# Editing a minibinder against ubiquinone biosynthesis O-methyltransferase

The target is ubiquinone biosynthesis O-methyltransferase from Actinobacillus pleuropneumoniae serotype 7.

Target sequence: MNNIDQTELDKFEKMAATWWDPNGSFKPIHLLNPLRLDYIQQKANGLFGKKVLDVGCGGGILSEAMAKAGANVTGIDMTTEPLDVARKHAEESGLTIDYRQTTIEDFVQNQTACHAEKFDVITCMEMLEHVPDPLSIIQSCKALLKPDGVLFFSTINRTLKAYMLVIIGAEYVLKMLPKGTHEFEKFIKPAELLNWCDMANLRCQEMKGYHFNPLTEKFWLNNDVSCNYIAMLK

Starting binder sequence: SYKRNTPRSFRILKEVLEAIKEFAELVGMSEEEFQENKRLVIELLEEFPLEIREEMFEAFREFIRARR

Backbone model:
């Protein structure tokens, strides 16, 4: 059985046209992107010259930021229209990014068959809550990571606080009703993520919460993981 | 800090706490998880003006009703 939730893919496919509109459906990601890039660069000791894999890259917002910071970026995603947007936008920006339509599980098989070099940095942002088997993703990331590499996951905690903030963000930032947009049960507790990482022989080095106030449109990082959070693992 | 002691703020808080209890029963939350979520929601509401708290509650109430 494929590690694909077609309902989730269809949602992202419908949003492809406005992916790079700073006021479109991905406005919160555009606002967040500088903060998460700064964190990734700090923890990876810079990205220049590093081989980076962006898992679930979508329309390429983080992939382009990492490429601009000097990384050799490969982005993978299962969507079609968002990836076509990503390829076009990277070309218009003068960036060379290797975008592939694949699951990470199939990508592992391809890279193993080709004896490809593993990655210095792997990012998997806001993806685990959208797949049937998050552990499979985590194990695949481990398999592609260099022994001294660093891995970043970000997702949303299973708290009513996080869900209420998603509702407010949808209403005030995206101007849409939040019904049917997110399912609370798909949110991932930090303990669940850490248990899966332990099973994949990944040790969490740091975990930070990132927070969004939809009324002020500001993001910040602290140690409160009650909402969205990012974990660094080795 | 936001005003906490108006009659309107007490009504909203009471309604939110009742909704959280109902949701916890629907999804089978442990007592420990329920108390943590209750604390987090109370703290969240205190970060917003009263008008926004009302909107957050209405949206949350609709979410719970859709799951019944």
């Amino acid at each position: 059985m494929n590690n694909i939730d077609q309902t989730e893919l269809d949602k992202f496919e419908k949003m492809a046209a406005t992916w790079w509109d700073p006021n479109g459906s991905f406005k919160p990601i555009h606002l967040l992107n500088p903060l998460r890039l700064d964190y990734i660069q700090q923890k990876a000791n810079g990205l220049f010259g590093k081989k980076v894999l962006d898992v679930g890259c979508g329309g390429g917002i983080l992939s382009e930021a990492m490429a601009k910071a000097g990384a050799n970026v490969t982005g993978i995603d299962m969507t079609t229209e968002p990836l076509d947007v990503a390829r076009k936008h990277a070309e218009e920006s003068g960036l060379t990014i290797d975008y592939r339509q694949t699951t990470i599980e199939d990508f592992v098989q391809n890279q193993t068959a080709c004896h490809a070099e593993k990655f210095d940095v792997i990012t998997c942002m806001e993806m685990l809550e959208h797949v049937p088997d998050p552990l499979s993703i985590i194990q695949s990331c481990k398999a592609l990571l260099k022994p001294d590499g660093v891995l970043f996951f970000s997702t949303i905690n299973r708290t009513l606080k996080a869900y209420m903030l998603v509702i407010i963000g949808a209403e005030y930032v995206l101007k849409m009703l939040p019904k049917g947009t997110h399912e609370f049960e798909k949110f991932i507790k930090p303990a669940e993520l850490l248990n899966w990482c332990d099973m994949a022989n990944l040790r969490c080095q740091e975990m930070k919460g990132y927070h969004f106030n939809p009324l002020t449109e500001k993001f910040w990082l602290n140690n409160d993981v009650s909402c969205n959070y990012i974990a660094m693992l080795k | 800090s936001y005003k906490r002691n108006t009659p309107r703020s007490f009504r909203i808080l009471k309604e939110v706490l009742e909704a959280i209890k109902e949701f916890a029963e629907l999804v089978g939350m442990s007592e420990e998880e329920f108390q943590e979520n209750k604390r987090l929601v109370i703290e969240l509401l205190e970060e917003f003006p009263l008008e926004i708290r009302e909107e957050m509650f209405e949206a949350f109430r609709e979410f719970i009703r859709a799951r019944r």

Every structure and binding effect here is a computational prediction, not a laboratory measurement.

## A59L

Binder A59, in helix 3, rests against target I167. A59L is predicted to fall far short of the parent sequence, the best design so far. No reliable binding arrangement emerges, perhaps because branched leucine fits poorly here.

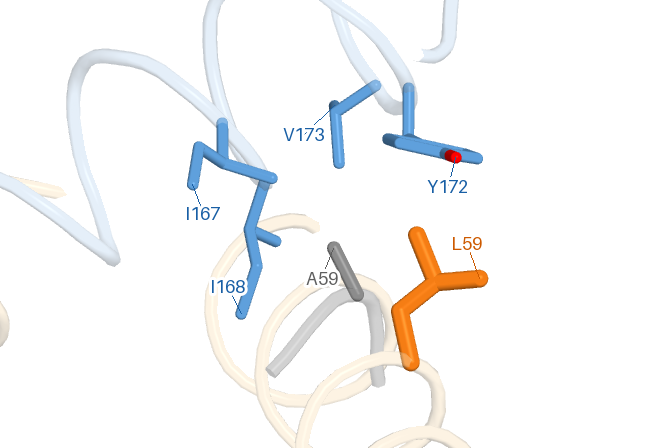
A59L with target I167, I168, Y172 and V173, showing the old side chain in gray, the new in orange and target residues in blue. Here and below, any dashes link polar atoms that lie close in one sampled model; the description keeps to bonds found in a majority of the models.

## L40K

In helix 2, binder L40 touches target T159, K161 and S226. The L40K variant probably binds much less strongly. It cannot be placed on the target with confidence; repulsion between the new lysine and target K161 is a plausible cause.

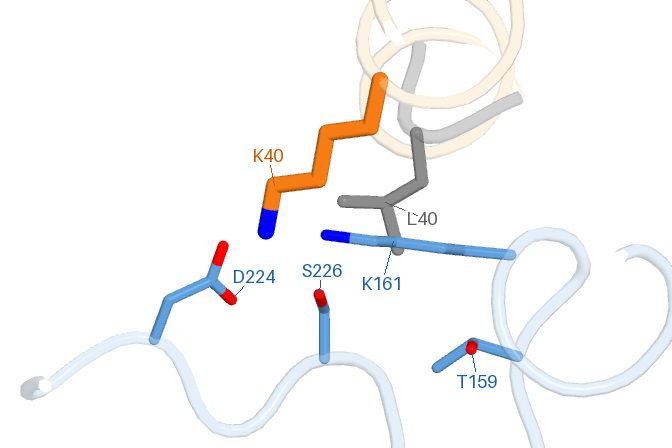
L40K with target T159, K161, D224 and S226.

## A59R

The binder still has A59 against target I167. If A59R is made, binding is likely to be comparable, so alanine stays. Arginine keeps that contact and forms a salt bridge with target E171, but losses elsewhere, at binder L44 and F48, may offset this. Size alone therefore seems not to explain the leucine result.

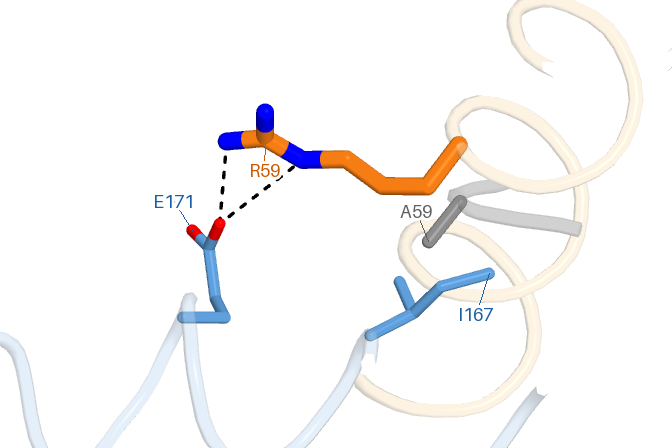
A59R with target I167 and E171.

## L45F

Binder L45, in helix 2, only grazes target M164. Swap in L45F and the binder is predicted to end up far weaker. The modelled complex is too uncertain for contacts to explain why.

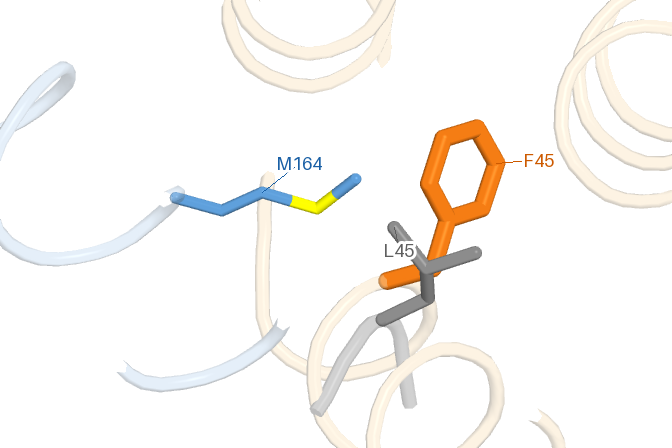
L45F with target M164.

## F23L

From helix 1, binder F23 lies against target L160 and F184. F23L is computed to underperform the parent sequence by a wide margin. No convincing complex forms, possibly because leucine cannot reproduce the ring's reach across this hydrophobic patch.

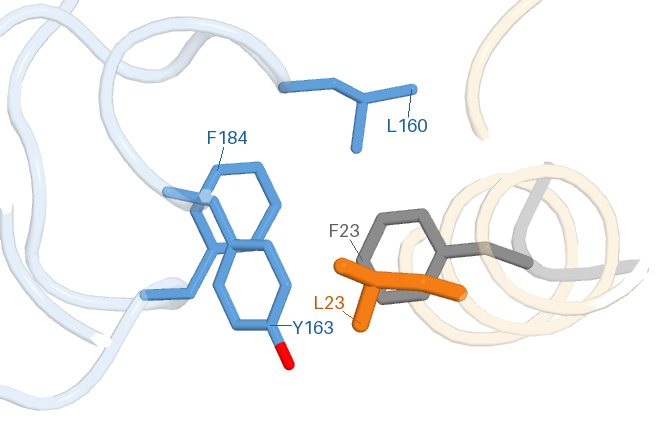
F23L with target L160, Y163 and F184.

## F23Q

This design puts glutamine in place of the same ring beside target L160 and F184. The F23Q variant probably binds about as strongly, and F23 stays. Glutamine touches target Y163 and F184 as the binder shifts, with helix 1 gaining contacts and L40 losing its own. That repositioning may compensate for the missing ring.

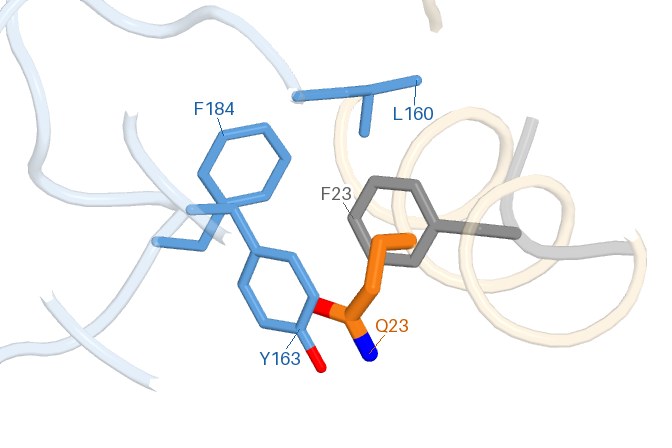
F23Q with target L160, Y163 and F184.

## I20A

Binder I20, in helix 1, also leans on target L160. With I20A, binding is likely to be better, and the edit joins the parent sequence. Alanine scarcely reaches L160, but binder F23, V27 and F34 gain contacts with target Y163, F184 and L160, respectively. Removing bulk may let these neighbors settle closer.

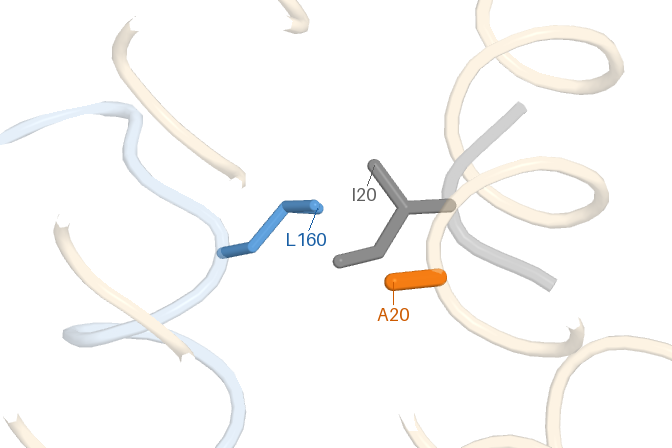
I20A with target L160.

## F48W

In the current parent sequence, the binder's loop residue F48 has no consistent target contact. Swapping in F48W gives a weaker predicted binder. Tryptophan reaches target L165, L174 and P214, yet binder L44 loses target K161. Accommodating the larger ring may cost more than its contacts return.

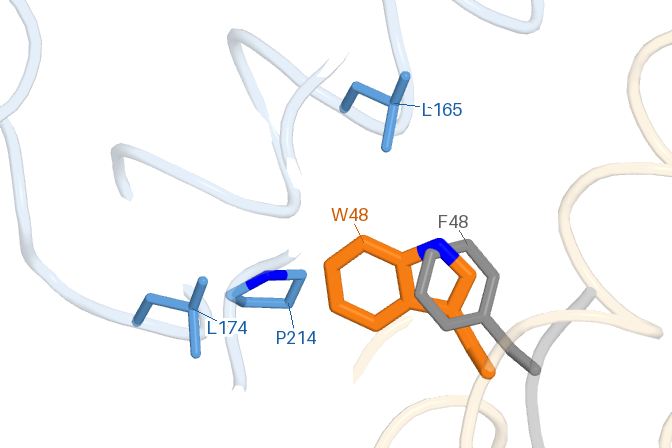
F48W with target L165, L174 and P214.

## F63Q

Binder F63, in helix 3, sits against target Y163 and T181. F63Q is predicted to outperform the parent sequence greatly and is carried forward. Glutamine instead meets target I168 and Y172, while binder E55 gains target V173 and binder F60 gains target I168. The slimmer, polar side chain may help helix 3 seat better.

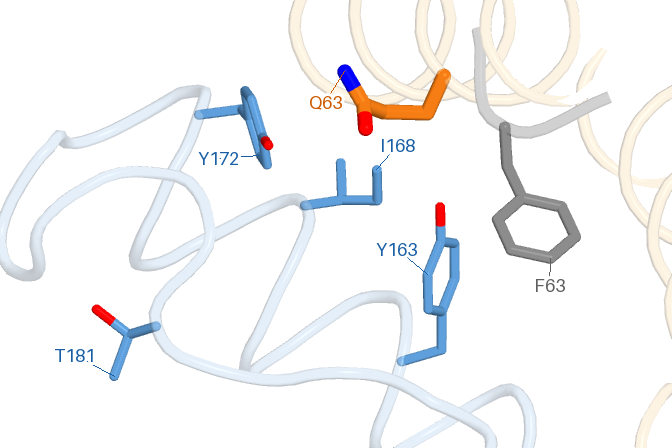
F63Q with target Y163, I168, Y172 and T181.

## E55L

Binder E55, in helix 3, now contacts target V173. The E55L variant probably binds about as strongly and is not kept. Leucine touches the same valine, suggesting that charge matters little here.

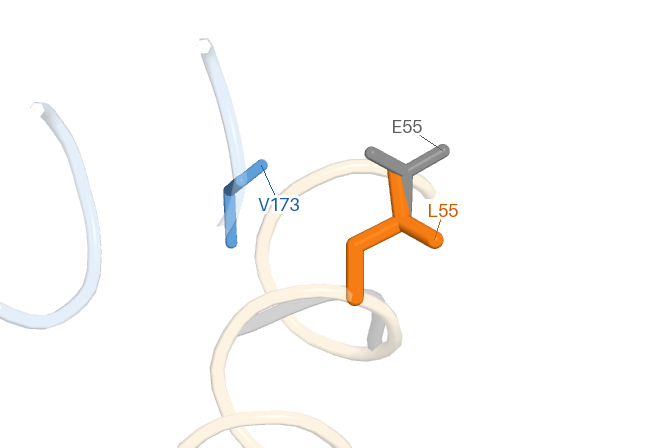
E55L with target V173.

## V41W

Binder V41, in helix 2, presses against target L160. If V41W is made, binding is likely to be much poorer. Tryptophan adds target M164, but binder L40 loses target T159 and K161. The bulky ring may lever this stretch of helix away.

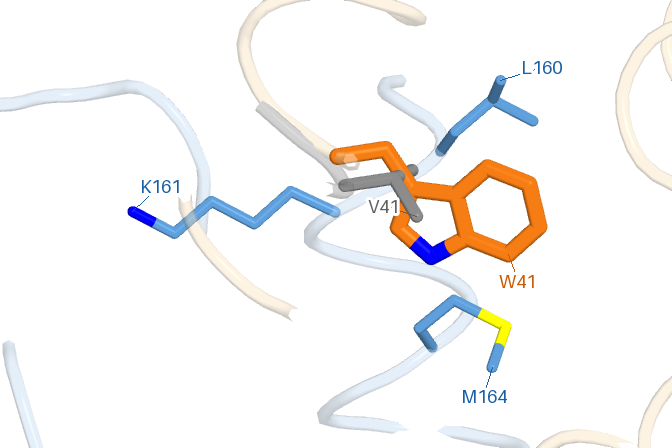
V41W with target L160, K161 and M164.

## L44W

One turn along helix 2, binder L44 nestles among target K161, M164 and L165. Swap in L44W and the binder is expected to end up much weaker. Tryptophan keeps the same partners, so the contacts do not explain the drop, though crowding is possible.

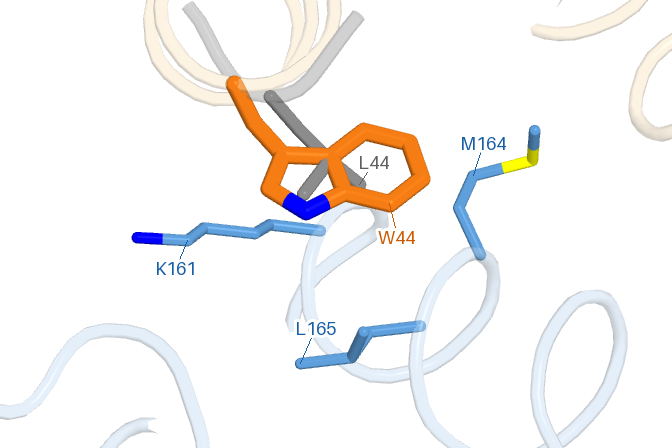
L44W with target K161, M164 and L165.

## L44M

Here methionine replaces that leucine beside target K161, M164 and L165. L44M slightly outperforms the parent sequence in the predictions and is adopted. The partners are unchanged; a flexible, unbranched chain may fit them more comfortably than leucine or rigid tryptophan.

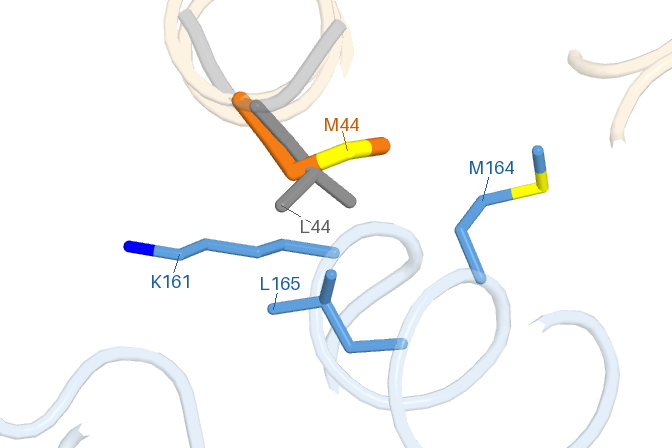
L44M with target K161, M164 and L165.

## E36Y

Binder E36, in helix 2, makes no lasting contact with the target. The E36Y variant probably binds about as strongly, so glutamate remains. Tyrosine merely brushes target S226. Binder Y2 and P49 gain target L215, while binder Q63 loses a hydrogen bond to target Y172, and these changes may cancel.

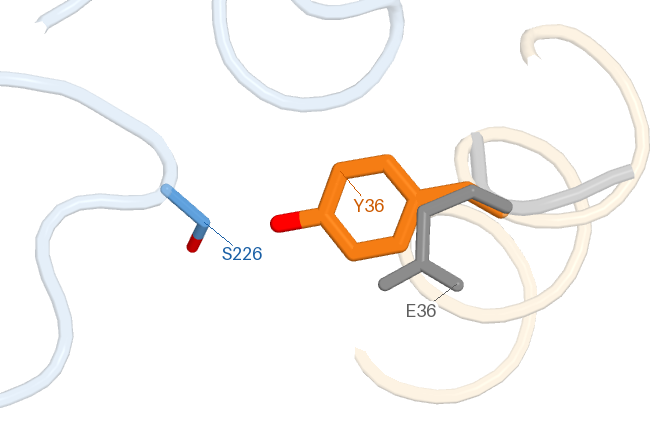
E36Y with target S226.

## M56W

Binder M56, in helix 3, rests on target M164. With M56W, binding is likely to be far poorer. Tryptophan instead touches target L165, I168, G169 and V173, while binder L40 loses target K161 and binder F48 loses target L165. The ring appears to disrupt existing packing.

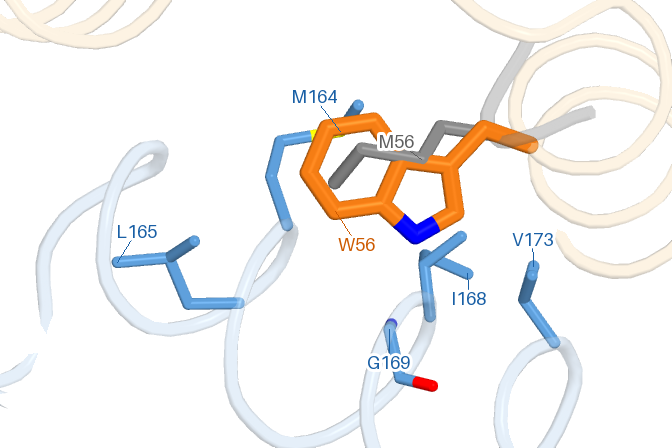
M56W with target M164, L165, I168, G169 and V173.

## L40E

Binder L40 still touches target T159, K161 and S226. Swapping in L40E leaves a slightly weaker predicted binder. Glutamate retains only K161. Opposite charges may soften the loss of packing, which would fit the larger penalty for lysine, although that edit has a different parent sequence.

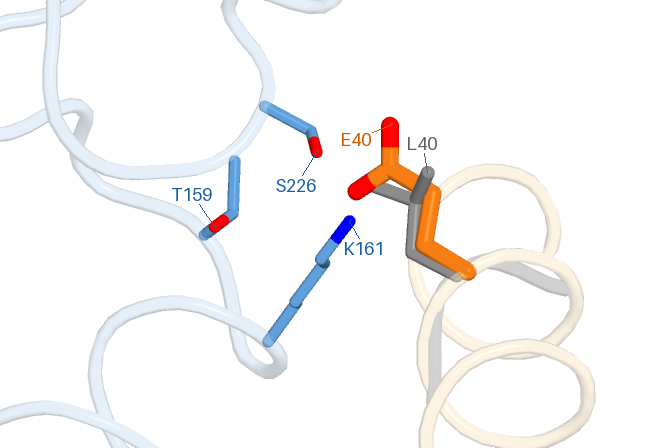
L40E with target T159, K161 and S226.

## M29I

From a binder loop, M29 contacts target L160. M29I is predicted to roughly match the parent sequence and is not retained. Isoleucine adds target F184, but binder N37 loses target T159, perhaps an even trade.

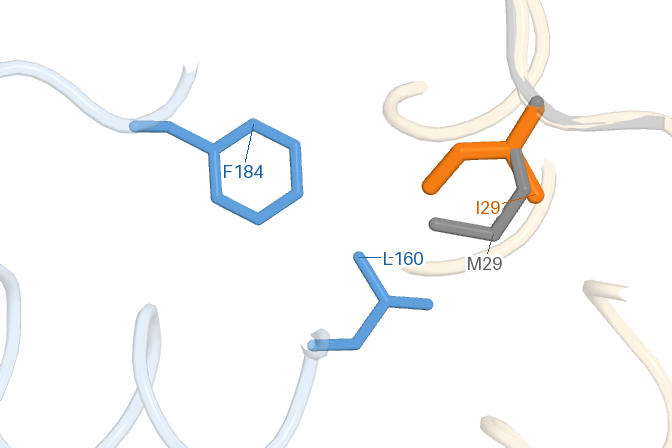
M29I with target L160 and F184.

## I20A/L44M/F63Q

The best design overall carries I20A/L44M/F63Q and is predicted to bind far better than the starting sequence, with a confidently modelled interface.

Final binder sequence: SYKRNTPRSFRILKEVLEAAKEFAELVGMSEEEFQENKRLVIEMLEEFPLEIREEMFEAFREQIRARR

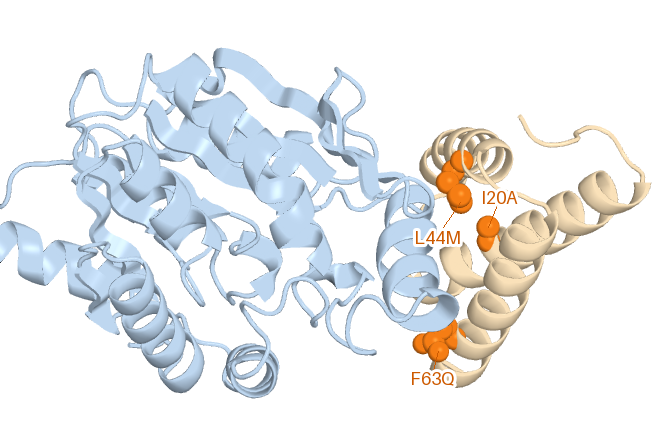
The whole final complex, with the target pale blue, the binder pale orange and the I20A/L44M/F63Q side chains as orange spheres.

The predictions favor close hydrophobic packing over target L160, Y163, M164, L165, I168 and F184. Binder F23, V27, M29, F34 and V41 cover the region around target L160 and F184, while binder M44, M56 and F60 surround target M164. Polar contacts complete the interface: binder N37 hydrogen-bonds to the backbone of target L160, and binder E33 and R67 form salt bridges with target K189 and E185, respectively.

On the binder, the favored choices are a small side chain at 20, leucine at 40, flexible methionine at 44 by a slight margin, and glutamine at 63, which hydrogen-bonds to target Y172 in the final model. The predictions argue against lysine at 40, leucine at 23 or 59, phenylalanine at 45, and tryptophan at 41, 44, 48 or 56. This surface appears to reward side chains that let their neighbors fit, and to penalize large added rings even when they touch more of the target.